The target is a DUF3006 domain-containing protein from Atopostipes.

Target sequence: MKAVFEEINGDLAVFIVDNIQKIYHLPTAQLPSDIEIGDVFEVEITKDDQLNLLNNLPKERIRREQTARAKREALLKRSQNKKD

Starting minibinder: MEELVEQMGELTPEEVRFLSREYRRAFMRRGRRRYSRFRRRLEGKSPEEAIEIVAKASGEAGEAVYLAFKKTGDPMVAIYTVASFNEEFFELLQ

This is the structural model for those sequences.
């Protein structure tokens, strides 16, 4: 299961778990020091409904970014052609 | 504004969040203070109350903003995502 580091809100880091779009908070003190907003992690959810970070997935982040950018460009081009 | 509504309808929640983050970073260098005040107006409000404020401030783009909001439940994410398709949108939120 994967999650994205979405933002920092005060002392808490916000993570969004794929597919279920459920929000989890982790204390910022528990984060890897090199973490960046937008990083994709392999994660697990404990029986107590808590998020544990496993591996950083930099290739997955790049793939998602490229896919989303391409979709935005395609949608913009399609709308322009339709209006013309 | 029908274009924006169609565009928002085609995005997955993940795509909305990514485009919001990407555009927010570029925008914060230029318009951060306006949306910081907007963010303060939304403090303490439910997401439903917050989106009502944002959609009203968005004028004709309000339906598109609301559709983007339905994807993620976050009104600021919705604002930045719509702006990634229409940069003039941020100027209209003055």
């Amino acid at each position: 299961m994967k999650a994205v580091f979405e933002e920092i809100n005060g002392d808490l880091a916000v993570f969004i778990v794929d597919n279920i779009q459920k929000i989890y908070h982790l204390p910022t003190a528990q984060l890897p020091s090199d973490i960046e907003i937008g990083d994709v992690f392999e994660v697990e959810i404990t029986k107590d409904d808590q998020l544990n970070l496993l591996n950083n997935l930099p290739k997955e982040r790049i793939r998602r970014e490229q896919t989303a950018r391409a979709k935005r460009e395609a949608l913009l081009k399609r709308s322009q052609n339709k209006k013309d | 504004m029908e274009e924006l509504v169609e565009q928002m309808g085609e995005l997955t929640p993940e795509e909305v969040r990514f485009l919001s983050r990407e555009y927010r970073r570029a925008f914060m260098r230029r318009g951060r203070r306006r949306y910081s005040r907007f963010r303060r107006r939304l403090e303490g409000k439910s997401p439903e109350e917050a989106i009502e404020i944002v959609a009203k401030a968005s004028g004709e783009a309000g339906e598109a903003v609301y559709l983007a909001f339905k994807k993620t439940g976050d009104p600021m994410v919705a604002i930045y995502t719509v702006a990634s398709f229409n940069e003039e949108f941020f100027e209209l939120l003055q």

Every structure and every effect on binding described here comes from computation, with no experiment behind it.

Step 1. What do E10Y and F85Q together do to the starting binder?

Prediction: Affinity is expected to fall sharply. In the starting binder, E10 in helix 1 forms a salt bridge with target R78, and F85 in helix 6 rests against target R72, L75 and L76. The variant cannot be placed reliably, so the lost charge, the lost aromatic ring or both could be responsible.

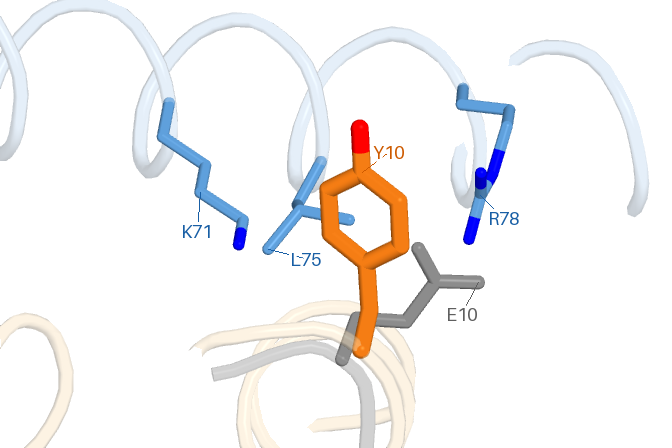
E10Y is overlaid on the earlier pose, with the old side chain gray, the new one orange and target K71, L75 and R78 blue. The close-ups each come from a single predicted structure, whose polar contacts are dashed; some don't hold up in repeat predictions, and the text doesn't count them.

Step 2. How does the starting binder respond to E15Y, in helix 2?

Prediction: Predicted affinity falls steeply. E15 pairs with the positive charge of target K71, which a neutral tyrosine cannot do. That loss is a plausible cause, though no trustworthy pose emerges to show it.

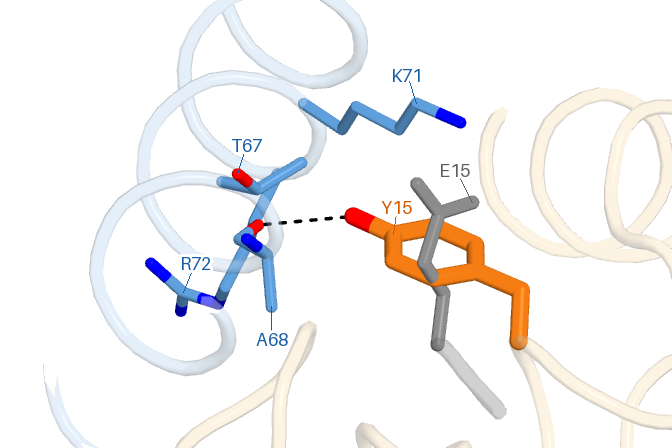
E15Y is shown with target T67, A68, K71 and R72.

Step 3. What follows from pairing Q7M in helix 1 with F18I in helix 2?

Prediction: The pair is expected to enhance affinity, and this design becomes the current lead. M7 trades a hydrogen bond with target S79 for packing against target L75 and L76. I18 keeps phenylalanine's contacts with target E65 and A68, and touches R64 in place of R69. Binder L19 also gains contact with target A68. A better nonpolar fit may explain the gain, but neither edit is tested alone.

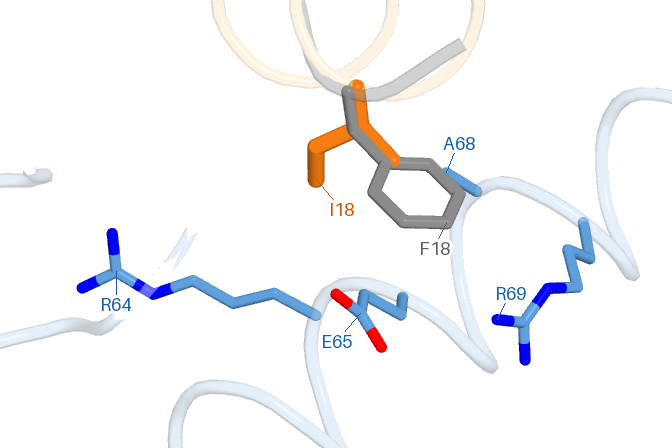
F18I is shown with target R64, E65, A68 and R69.

Step 4. What does F90L, in helix 7, do to the current lead?

Prediction: Predicted affinity holds steady, and the edit is not kept. Neither side chain makes lasting contact with the target.

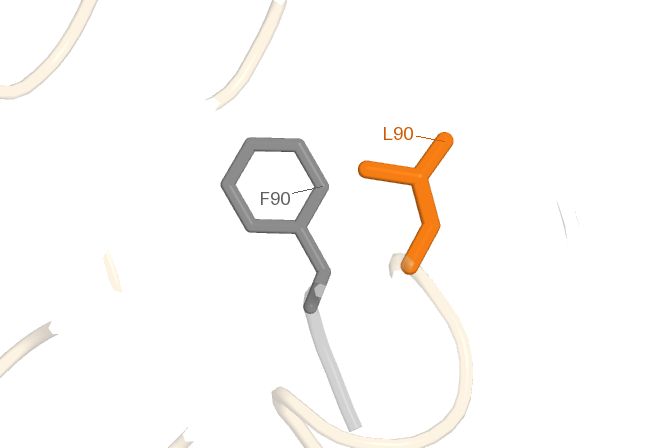
F90L is shown with no target residue near enough to draw.

Step 5. How about V16I, in helix 2?

Prediction: Little change in affinity is expected. Although its helix lines the interface, this position engages the target with neither side chain, and valine stays.

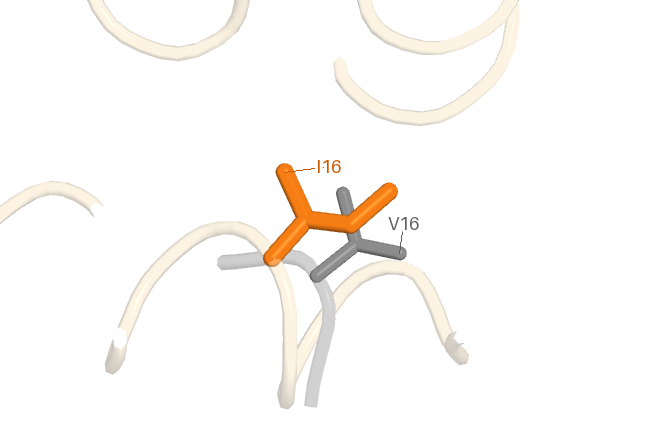
V16I appears with no target residue in drawing range.

Step 6. What happens with L19K, further along that helix?

Prediction: The edit is expected to reduce affinity greatly. L19 lies against target A68 and R72. Lysine would bring a positive charge into that packing, beside a positive arginine, but this explanation is an inference because the variant's placement is uncertain.

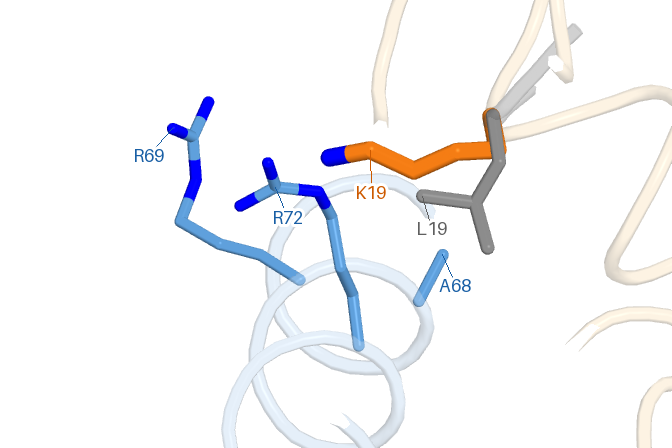
L19K is shown with target A68, R69 and R72.

Step 7. What is the effect of S84Y, in helix 6?

Prediction: Predicted affinity hardly moves, so serine remains. The backbone hydrogen bond to target R72 survives the swap, and the ring adds packing against that arginine without evident benefit.

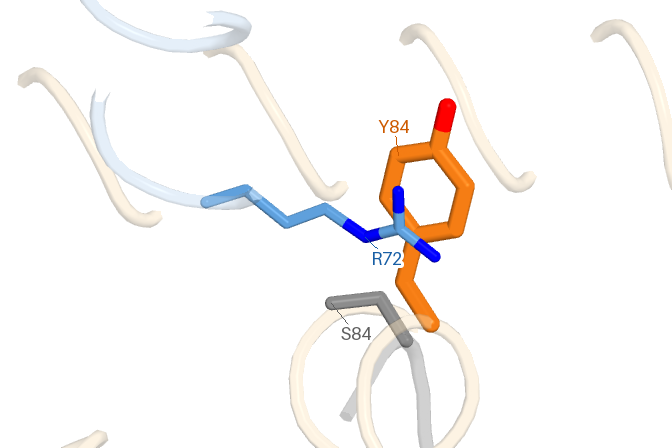
S84Y is shown beside target R72.

Step 8. How do E14Q and E15W, neighbours in helix 2, fare together?

Prediction: They are expected to reduce affinity. Q14 loses the salt bridge to target R64, along with an unfavorable approach to target D18. W15 leans on target A68 and K71 but cannot pair with the lysine's charge, and binder E10 and L11 lose their contacts with K71 too. As in step 2, disturbing that site may be the cost.

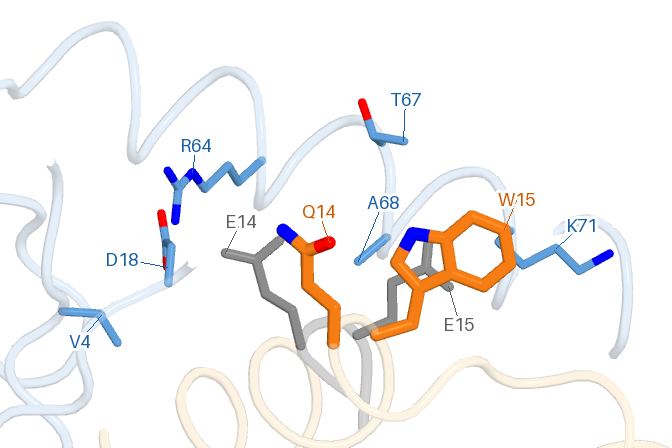
E15W and E14Q are shown with target V4, D18, R64, T67, A68 and K71.

Step 9. What does E14M do alone?

Prediction: Affinity is expected to stay about level, and the edit is set aside. Methionine packs against target R64 where glutamate forms a salt bridge. Relief from repulsion by target D18 may offset the lost attraction.

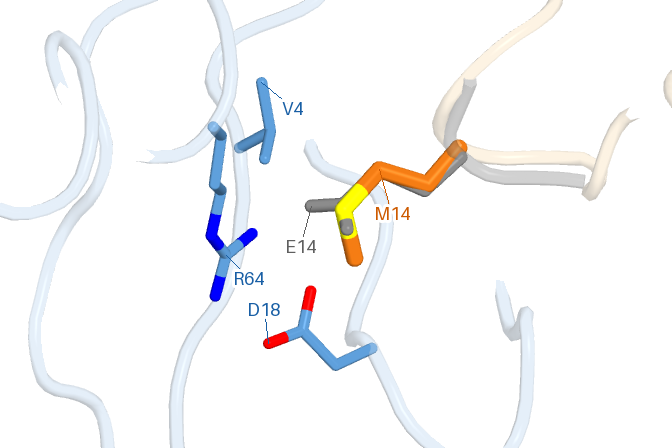
E14M is shown with target V4, D18 and R64.

Step 10. What comes of I18W, in helix 2?

Prediction: Predicted affinity falls. Tryptophan reaches target V4, G38, V40 and R61 while retaining R64 and E65, but it leaves A68. Binder L11 and E22 also stop packing against target K71 and R69, respectively. The bulky ring may shift the binder, so touching more residues need not mean a better fit.

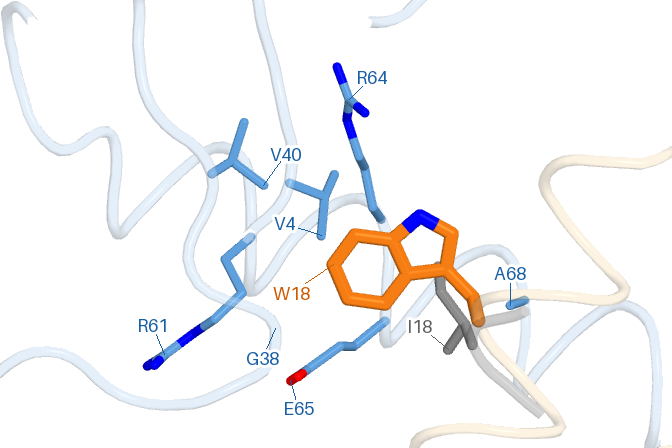
I18W is shown with target V4, G38, V40, R61, R64, E65 and A68.

Step 11. What if E10Y and E14Y are made together?

Prediction: A large fall in affinity is expected. Y10 keeps the contacts with target K71 and L75, but offers R78 a hydrogen bond in place of a salt bridge. Y14 gives up target R64 and settles against D18. Since position 14 tolerates losing its charge in step 9, suspicion falls on E10Y, though no variant isolates it.

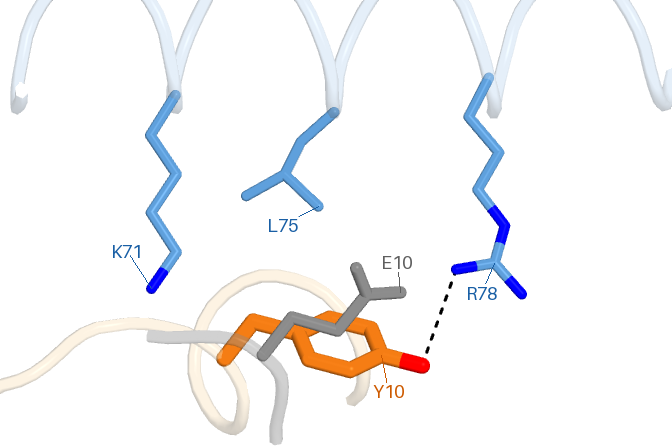
E10Y is shown with target K71, L75 and R78.

Step 12. How does the charge reversal R24E, in helix 2, play out?

Prediction: Predicted affinity is essentially unchanged, and arginine stays. In the current lead R24 only grazes target E7, and glutamate finds no stable partner, so there seems little to lose.

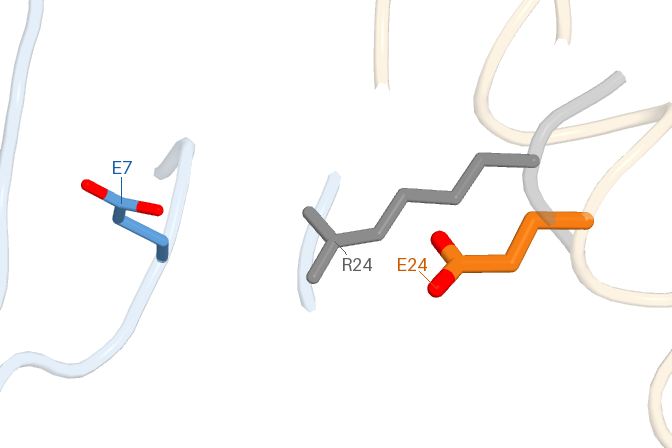
R24E is shown near target E7.

Step 13. What results from E14D with Y23Q, both in helix 2?

Prediction: The pair is expected to leave affinity much as it is, and is not adopted. The shorter D14 remains near the negative target D18 and exchanges the R64 salt bridge for a hydrogen bond to target Q21. Position 23 has no persistent target contact before or after.

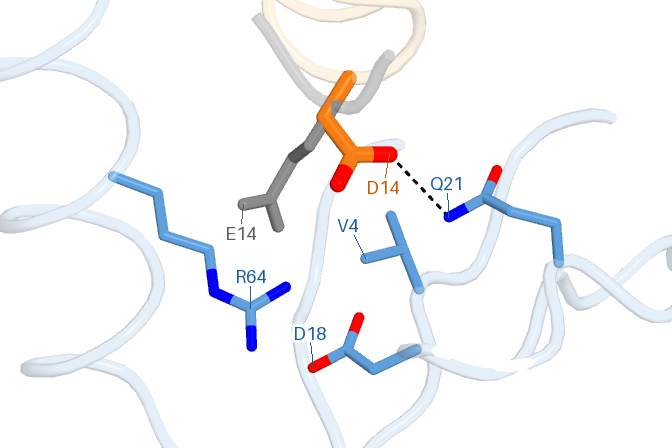
E14D is shown with target V4, D18, Q21 and R64.

Step 14. And what of E14L with E15D?

Prediction: Here predicted affinity falls. L14 merely brushes target R64, while D15 preserves both the packing and the salt bridge with target K71. Aspartate's shorter reach may strain that pairing, but the effects of the two edits cannot be separated.

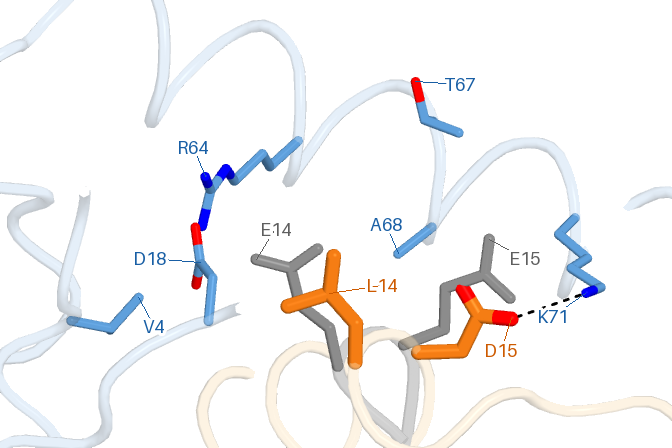
E15D and E14L are shown with target V4, D18, R64, T67, A68 and K71.

Step 15. What does Y23Q do by itself?

Prediction: Predicted affinity rises greatly, and the edit joins the current lead. Position 23 still makes no steady target contact, so its own contacts cannot explain this. Next door, binder R24 gains salt bridges to target E6 and E7 and a hydrogen bond to the E6 backbone. Binder E14 leaves target D18 and R64, and binder E22 stops packing against target R69. The helix may be settling differently. Step 13 differs only by E14D, which appears to cancel the benefit.

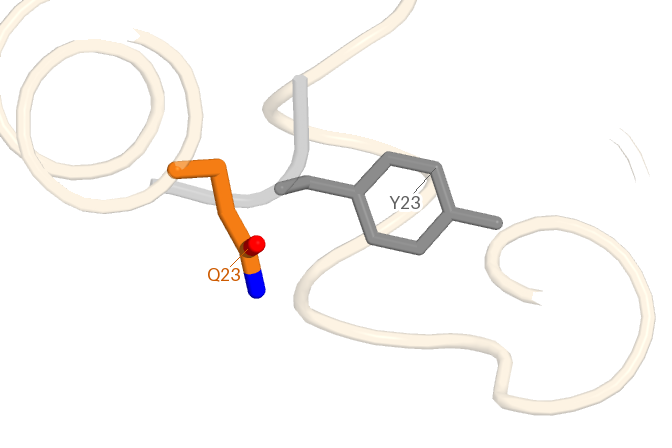
Y23Q is shown with no target residue close enough to include.

Step 16. What happens when E14D is combined with Y66R, in helix 5?

Prediction: The combination is expected to reduce affinity. D14 just skims target Q21, and position 66 has no lasting target contact in either form. Further off, binder M28 and R39 lose contacts with target I8, and binder Y35 with target I37. Steps 13 and 15 point toward E14D, although Y66R may contribute.

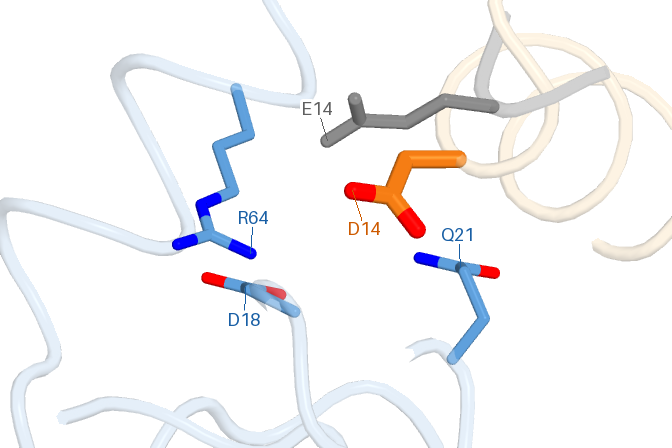
E14D is shown with target D18, Q21 and R64.

The best design overall comes from step 15. It carries Q7M, F18I and Y23Q, and its predicted affinity is far above that of the starting binder.

Final sequence: MEELVEMMGELTPEEVRILSREQRRAFMRRGRRRYSRFRRRLEGKSPEEAIEIVAKASGEAGEAVYLAFKKTGDPMVAIYTVASFNEEFFELLQ

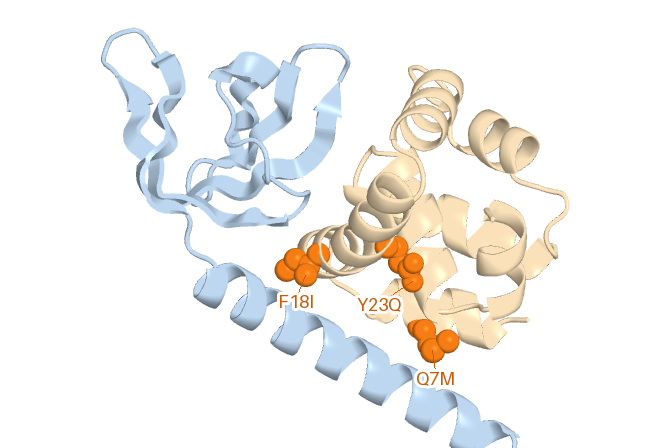
The whole final complex shows the target in pale blue and the binder in pale orange, with the Q7M, F18I and Y23Q side chains as orange spheres.

The predictions favor a binder that matches two differently charged surfaces. Along the target's basic helical face, they favor acidic side chains: binder E6, E10, E15 and E22 pair with target K82, R78, K71 and R69, respectively. Nonpolar residues fill in beside them, with binder M7 and F85 against target L75 and L76, and the medium-sized I18 and L19 around target A68.

Across the target's acidic strands and loop, the favored design presents arginines. Binder R17, R21 and R24 meet target E6, R24 also reaches target E7, and binder R29 pairs with target E36. Binder M28 and Y35 cover target I37. Away from direct contact, glutamine is favored over tyrosine at binder position 23.

In the binder, the predictions argue against lysine at 19, tryptophan at 18, tyrosine at 15 and aspartate at 14 alongside Q23. With less certainty, because those edits come in pairs, they also discourage other replacements of E15 and the loss of E10 or F85.